Biochemist: The starting design is an 83-residue minibinder against a SET domain-containing protein from Phytophthora.

Target: MALNHSCLPNVAPSFDPRTRTLAFHAITEIPRGHAVECAYVDLLQTRKRRQSLLAAGFGFDCICGRSLVMEQLMRVVNTKDRGAKQRVARLKKEHENVFNRSDEAQFALYTAEMQLARTQGDWVHVVEAAERLLKIWARSELPANYHTTETLHLQLCLAAKQAGMMTEKARASAQQVATIRRICGYPHPETPIG

Starting binder: MKVNIVLIILKVRKDGELEPLFMFPVHNDEENVDETIEIALEFLRENIAPKLAERFGGDLIADIEIYYDDGRIETRREILAKS

Predicted starting complex, target first:
């Protein structure tokens, strides 16, 4: 891969099974002569930068840069038992100082809460968690048109539909999904809610 | 049941720890999600995973998340390469 490393990527990856290619799509304008930058260079930057940032009270990284606390959270979510809410609350309290210091840890926490809410059909909580995740993403100045935000907007608008809460924000999220899919070359980039 | 999104999350497993490396969606405009996933996994095993496993010194794992429009989330885990 010949793409340059960046915490602020101007391309987003997606896999097209029809052409069997992993394609990188421009998510911002790339002026002629400027470098194409990809955040899977998170692989190299995450290794060095994550070690440095964890020592310094870590700032935000991409969603795939989850901490060991996140693995504990996901283990709880994957058990699907009725005590899962209490166990998430316990982990949140046990690691309060980590969550208070780190956008990455907060992102991991709200991701786990969103996934638990989805498995329990708590669509109001899914909407609330997705909104918090998008807010953290935005304040970290990460690109608005990325597969992470596509996933968050999708979960927000589908949960809003299930909850009877189709606000203008939820409709804007549905439109954002279609926009990101169009940028990423989906054959039929329709809004998920019609 | 309609699939809304398929995500593949690449992780390296080293010294008993999993570290996420990279995530991307798989285009799913076909109704056979299993075939779609298998095509993506074959691509990763042949072209990407061995190089990443060697580079990071660990096993290359794919976590697959399948989001359905009724709110279900299906998860799978596949080993792509061993170091």
């Amino acid at each position: 891969m010949a793409l340059n490393h960046s915490c602020l990527p101007n391309v987003a990856p997606s896999f097209d099974p029809r052409t069997r290619t992993l394609a990188f799509h421009a998510i911002t304008e790339i002026p002629r002569g400027h470098a194409v930058e990809c955040a899977y260079v998170d692989l190299l930057q995450t290794r060095k930068r994550r070690q440095s940032l964890l020592a310094a009270g870590f700032g935000f990284d991409c969603i795939c840069g989850r901490s060991l606390v996140m693995e504990q959270l996901m283990r709880v979510v994957n058990t699907k038992d009725r005590g899962a809410k209490q166990r998430v609350a316990r982990l949140k309290k046990e690691h309060e100082n980590v969550f208070n210091r780190s956008d990455e840890a907060q992102f991991a926490l709200y991701t786990a809460e969103m996934q638990l809410a989805r498995t329990q059909g708590d669509w109001v909580h899914v909407v609330e968690a997705a909104e918090r995740l998008l807010k953290i993403w935005a304040r970290s100045e990460l690109p608005a048109n990325y597969h992470t935000t596509e996933t968050l907007h999708l979960q927000l608008c589908l949960a809003a539909k299930q909850a009877g809460m189709m606000t203008e924000k939820a409709r804007a999220s549905a439109q954002q999904v279609a926009t990101i899919r169009r940028i990423c070359g989906y054959p039929h980039p329709e809004t998920p809610i019609g | 049941m309609k699939v809304n999104i398929v995500l593949i999350i690449l992780k390296v497993r080293k010294d008993g720890e999993l570290e996420p490396l990279f995530m991307f969606p798989v285009h799913n405009d076909e109704e056979n999600v299993d075939e779609t996933i298998e095509i993506a996994l074959e691509f990763l095993r042949e072209n990407i995973a061995p190089k990443l496993a060697e580079r990071f010194g660990g096993d290359l794992i794919a976590d697959i998340e399948i989001y359905y429009d009724d709110g279900r989330i299906e998860t799978r885990r596949e080993i792509l390469a061993k170091s």

How does it sit?

Structural biologist: Its second strand and the following loop pair with the backbone of target Phe15, while its first helix covers that residue's ring. Its first strand lies against a target helix bearing Glu150, Thr151 and Leu154. These structures and all the outcomes come from computation, not measurement.

Biochemist: What comes of swapping binder histidine 27 to glutamine?

Structural biologist: This loop histidine hydrogen-bonds to target Ser14 and the Phe15 backbone, and touches Asp16 and Tyr186. The variant ranks level with the starting design, our baseline. Glutamine keeps those contacts and adds a bond to the target's Cys184 backbone, so it seems a fair polar substitute.

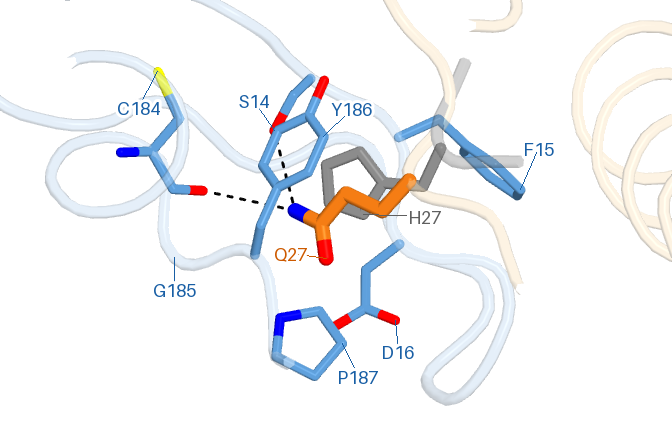
Binder histidine 27 (gray) to glutamine (orange), with target residues including Ser14, Phe15 and Tyr186 in blue. Dashes in these pictures mark polar contacts in a single prediction; the text counts only contacts that most of the models share.

Biochemist: And asparagine 4 to threonine?

Structural biologist: In the first strand, its backbone bonds to target Arg181. The ranking hardly moves. Threonine adds contact with target Leu154 and keeps the bond, which presumably needs no particular side chain.

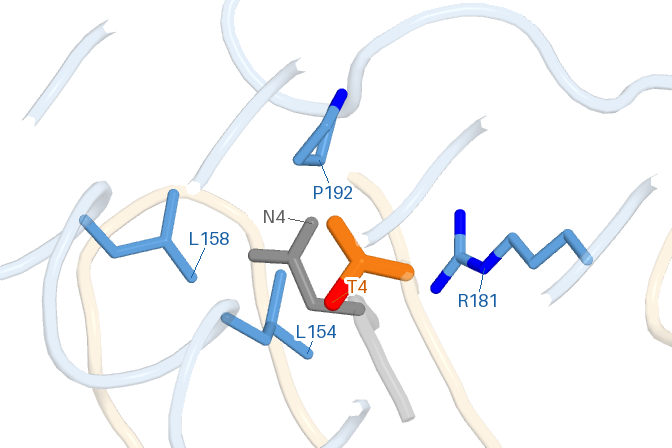
Asparagine 4 to threonine, near target Leu154 and Arg181.

Biochemist: What about phenylalanine 22 to asparagine?

Structural biologist: The ring, on the second strand, rests against target Pro13 and Phe24. This ranks about the same. Asparagine bonds to the target's Ala39 backbone, perhaps offsetting the lost packing and a lost bond between binder Met23 and target His147.

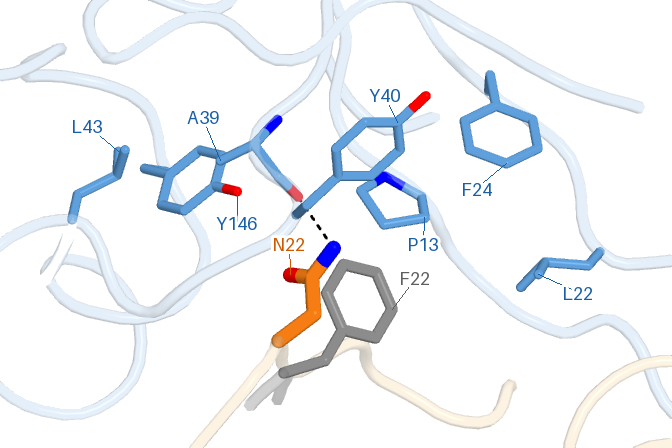
Phenylalanine 22 to asparagine, among target Pro13, Phe24 and Ala39.

Biochemist: Isoleucine 39 to leucine, with alanine 40 to serine?

Structural biologist: Both helix residues touch target Phe15, and the isoleucine also reaches Pro17 and Arg20. The pair ranks alongside the baseline. The binder shifts: leucine retains only Pro17, serine stays on Phe15, and binder Glu46 gains a possibly compensating salt bridge to target Arg20.

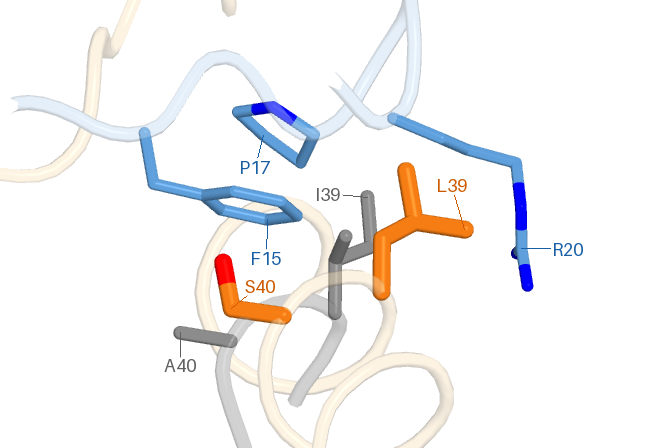
Isoleucine 39 to leucine and alanine 40 to serine, beside target Phe15, Pro17 and Arg20.

Biochemist: Glutamate 42 to serine?

Structural biologist: That helix glutamate forms a salt bridge with target Arg20. The rank is essentially unchanged. Serine makes no lasting contact, suggesting the bridge contributes little, as is common where water competes for the charges.

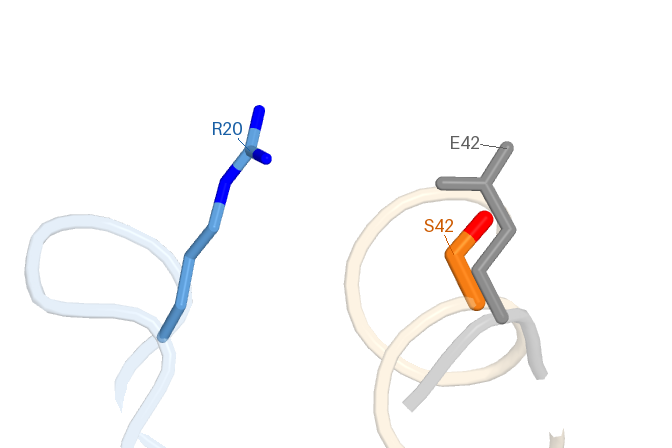
Glutamate 42 to serine, with target Arg20.

Biochemist: How about glutamate 19 to leucine plus leucine 21 to valine?

Structural biologist: On the second strand, the glutamate has no regular partner and the leucine only grazes target Asp42. The variant ranks neither higher nor lower. The new leucine meets target Phe60 and valine brushes Tyr40 and Phe58, apparently too peripheral to matter.

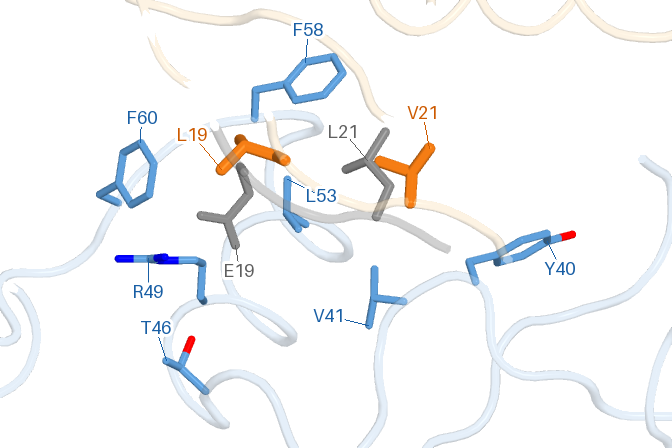
Glutamate 19 to leucine and leucine 21 to valine, near target Tyr40, Phe58 and Phe60.

Biochemist: Phenylalanine 56 to isoleucine, with isoleucine 73 to tyrosine?

Structural biologist: Binder Phe56, in the helix, has no settled contact, while Ile73, on the fourth strand, leans on target Arg118. The ranking holds steady. The new isoleucine skims target Gly57 and tyrosine adds Gln115, but binder Leu7 leaves target Thr151, possibly an even trade.

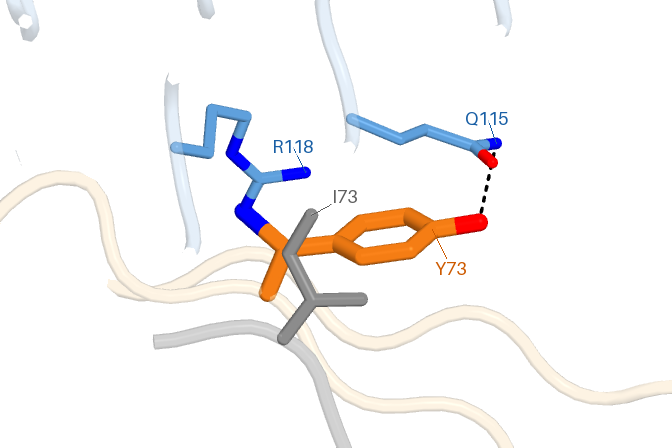
Isoleucine 73 to tyrosine, beside target Gln115 and Arg118.

Biochemist: And isoleucine 73 to glutamine alone?

Structural biologist: Starting from the same contact with target Arg118, this too ranks about level. Glutamine keeps the packing and adds a hydrogen bond to the arginine, so the site seems to accept polar and greasy residues alike.

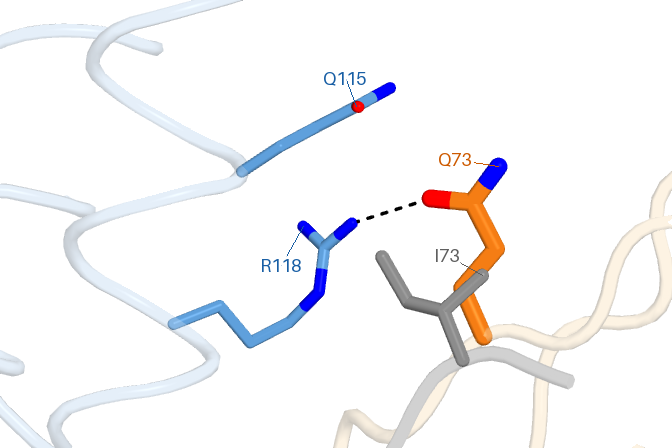
Isoleucine 73 to glutamine, beside target Gln115 and Arg118.

Biochemist: What about glutamate 30 to arginine with alanine 40 to glutamate?

Structural biologist: Binder Glu30, in a loop, has no consistent partner, and Ala40 sits against target Phe15. This variant ranks far lower. Its placement is too uncertain to read contacts from. Since serine is tolerated at 40, a larger, charged group may fit badly against that ring, but the arginine could also be responsible.

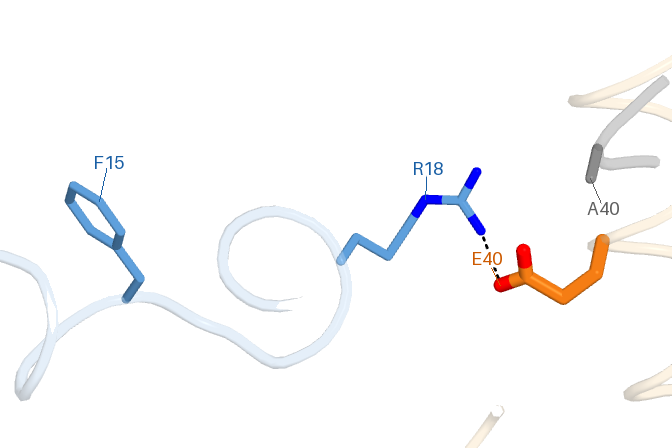
Alanine 40 to glutamate, with target Phe15 and Arg18.

Biochemist: Glycine 71 to phenylalanine, plus isoleucine 73 to tryptophan?

Structural biologist: On the fourth strand, the glycine just reaches target Arg118 and Trp123, and the isoleucine lies on Arg118. There is no real change in rank. Phenylalanine meets target Trp123, Leu158, Ala159 and Gln162, while tryptophan spans Lys80, Arg118 and Thr119. The contacts don't explain why this extra packing earns nothing.

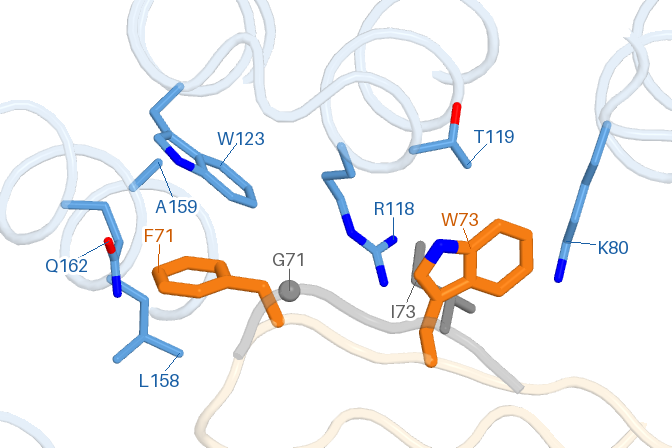
Glycine 71 to phenylalanine and isoleucine 73 to tryptophan, near target Arg118, Trp123 and Leu158.

Biochemist: Phenylalanine 22 to leucine, with aspartate 70 to tyrosine?

Structural biologist: The phenylalanine covers target Pro13 and Phe24, and the loop aspartate grazes Trp123. The result is roughly a tie. Leucine touches target Pro13 and Tyr40, pairing with the latter's backbone, and tyrosine reaches Gln162. One set of contacts may simply replace another.

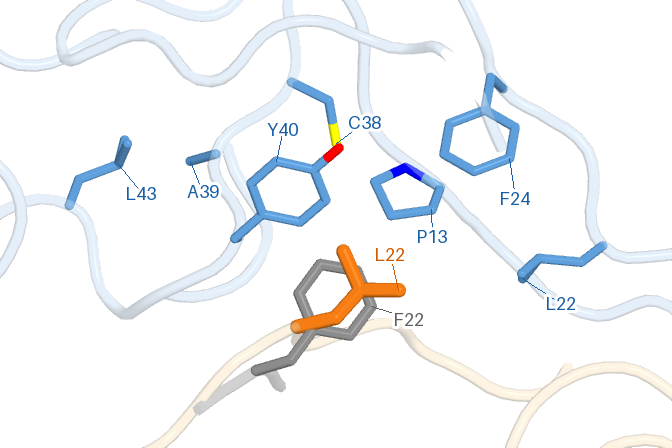
Phenylalanine 22 to leucine, among target Pro13, Phe24 and Tyr40.

Biochemist: Isoleucine 5 to lysine?

Structural biologist: This first-strand isoleucine lies against target Glu150 and Leu154. The variant ranks far higher and becomes the baseline. Lysine keeps both contacts, touches target Thr151, forms a salt bridge with Glu150 and hydrogen-bonds to Tyr186. Its hydrocarbon stem probably preserves the packing, while its charged tip satisfies polar groups that isoleucine cannot.

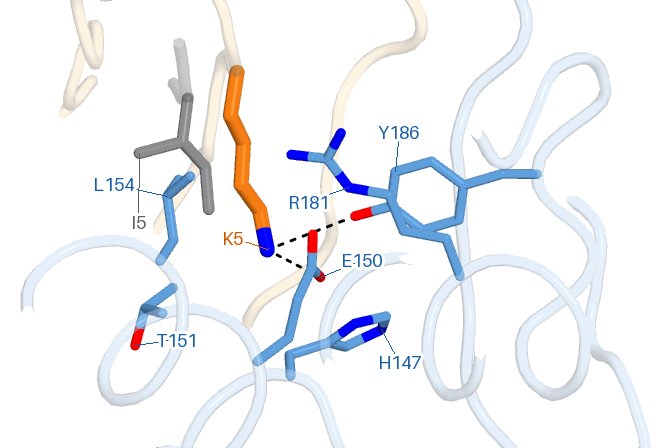
Isoleucine 5 to lysine, among target Glu150, Thr151, Leu154 and Tyr186.

Biochemist: On that baseline, asparagine 4 to glutamine with leucine 7 to methionine?

Structural biologist: Here the asparagine touches target Leu154 and bonds to Arg181, while the leucine, along the same strand, scarcely reaches Thr151. The pair ranks higher, and both swaps join the baseline. Glutamine adds target Pro192 and holds Arg181 through both backbone and side chain, and methionine settles on His147. Binder Lys5 also gains bonds to target Thr151 and the His147 backbone. Longer reach may help, though neither swap can be credited alone.

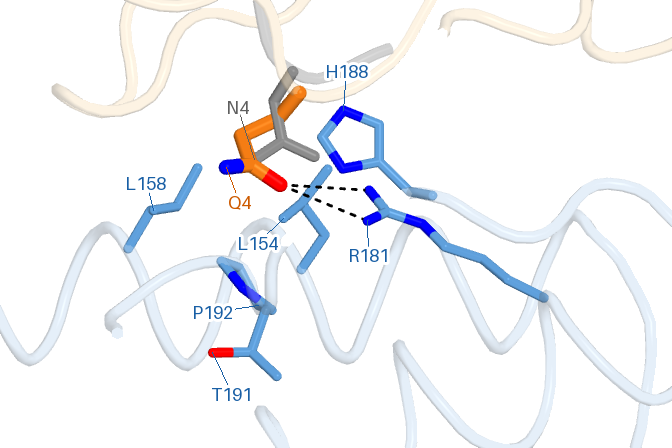
Asparagine 4 to glutamine, near target Leu154, Arg181 and Pro192.

Biochemist: What does phenylalanine 22 to leucine do by itself?

Structural biologist: The ring still contacts target Pro13 and Phe24. The variant ranks on a par with the new baseline. Leucine only brushes target Pro13 and Leu22, again suggesting that the ring is dispensable.

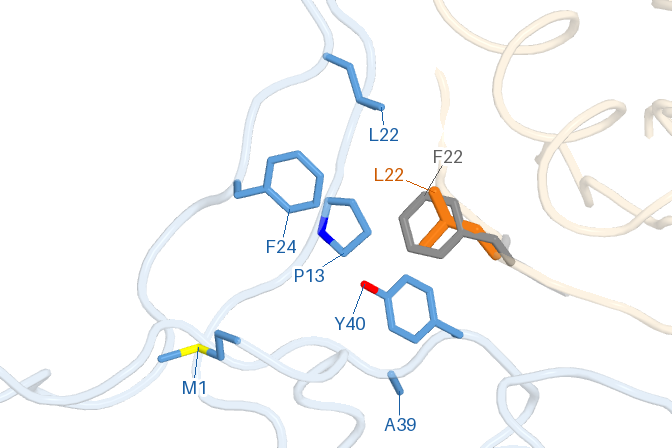
Phenylalanine 22 to leucine, beside target Pro13, Leu22 and Phe24.

Biochemist: Methionine 23 to alanine, with asparagine 28 to phenylalanine?

Structural biologist: The second-strand methionine rests on target His147 and bonds to it through the binder backbone, while the loop asparagine skims His188. The ranking stays about where it is. Alanine keeps the bond and phenylalanine lies against His188, so the lost methionine packing seems either minor or compensated.

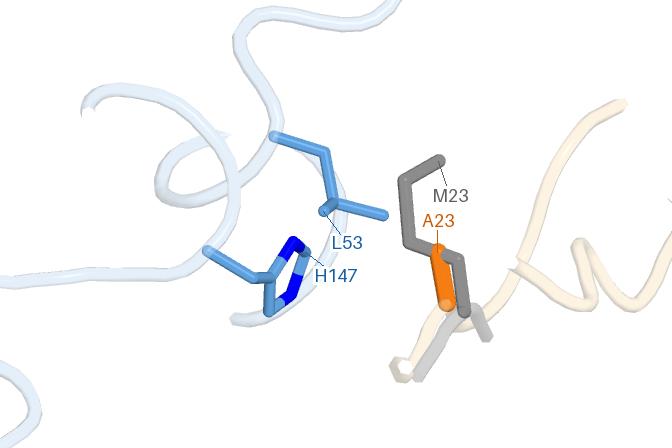
Methionine 23 to alanine, with target Leu53 and His147.

Biochemist: Threonine 36 to serine?

Structural biologist: This helix threonine touches target Pro17. The swap ranks much the same. Serine maintains that contact, so the methyl group appears unnecessary.

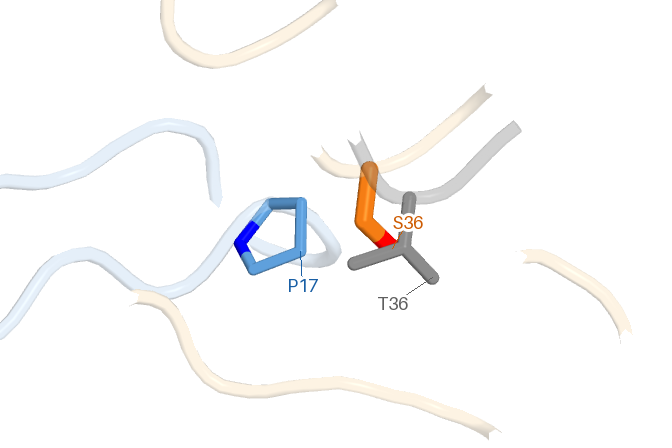
Threonine 36 to serine, beside target Pro17.

Biochemist: And methionine 23 to alanine with histidine 27 to asparagine?

Structural biologist: The methionine contacts target His147 as before. The histidine bonds to target Ser14 and the backbones of Phe15 and Gly185, and nestles against Asp16, Pro17 and Tyr186. This variant ranks lower. Alanine keeps its backbone bond, but asparagine retains only Phe15 and picks up target Pro187. Given that alanine at 23 and glutamine at 27 are tolerated in other variants, asparagine may be too short to reach Ser14, although that swap is not isolated.

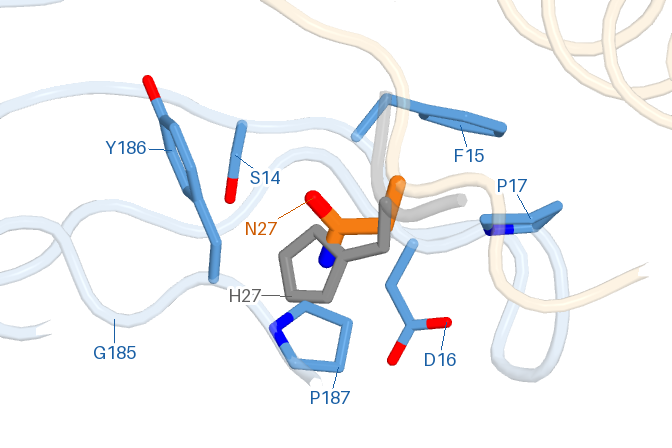
Histidine 27 to asparagine, among target Ser14, Phe15, Gly185 and Tyr186.

Biochemist: Which design comes out best overall?

Structural biologist: The one carrying asparagine 4 to glutamine, isoleucine 5 to lysine and leucine 7 to methionine. It ranks far higher than the start, with a confidently predicted interface.

Final binder: MKVQKVMIILKVRKDGELEPLFMFPVHNDEENVDETIEIALEFLRENIAPKLAERFGGDLIADIEIYYDDGRIETRREILAKS

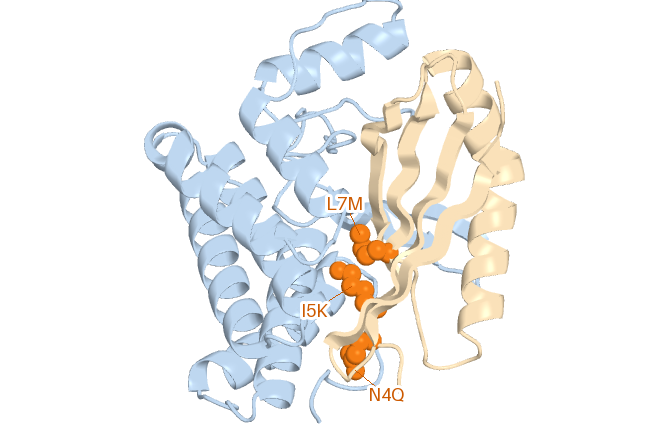
The final complex, with the target pale blue, the binder pale orange and the changed side chains as orange spheres.

Biochemist: So what does this target want from a binder?

Structural biologist: The predictions most clearly favor lysine at binder position 5, pairing with target Glu150 while packing against Leu154. They also favor glutamine at 4 together with methionine at 7, reaching target Arg181 and His147.

The modelled interface rests on binder Pro25 and His27 pairing with the backbone of target Phe15, whose ring is surrounded by the binder's hydrophobic Phe24, Ile39, Ala40 and Phe43. Position 27 seems to suit a polar side chain long enough to reach target Ser14, and position 40 a small one.

Avoid glutamate at 40 with arginine at 30, and asparagine at 27 with alanine at 23. Extra aromatic bulk at binder positions 70, 71 and 73 brings no predicted gain in binding.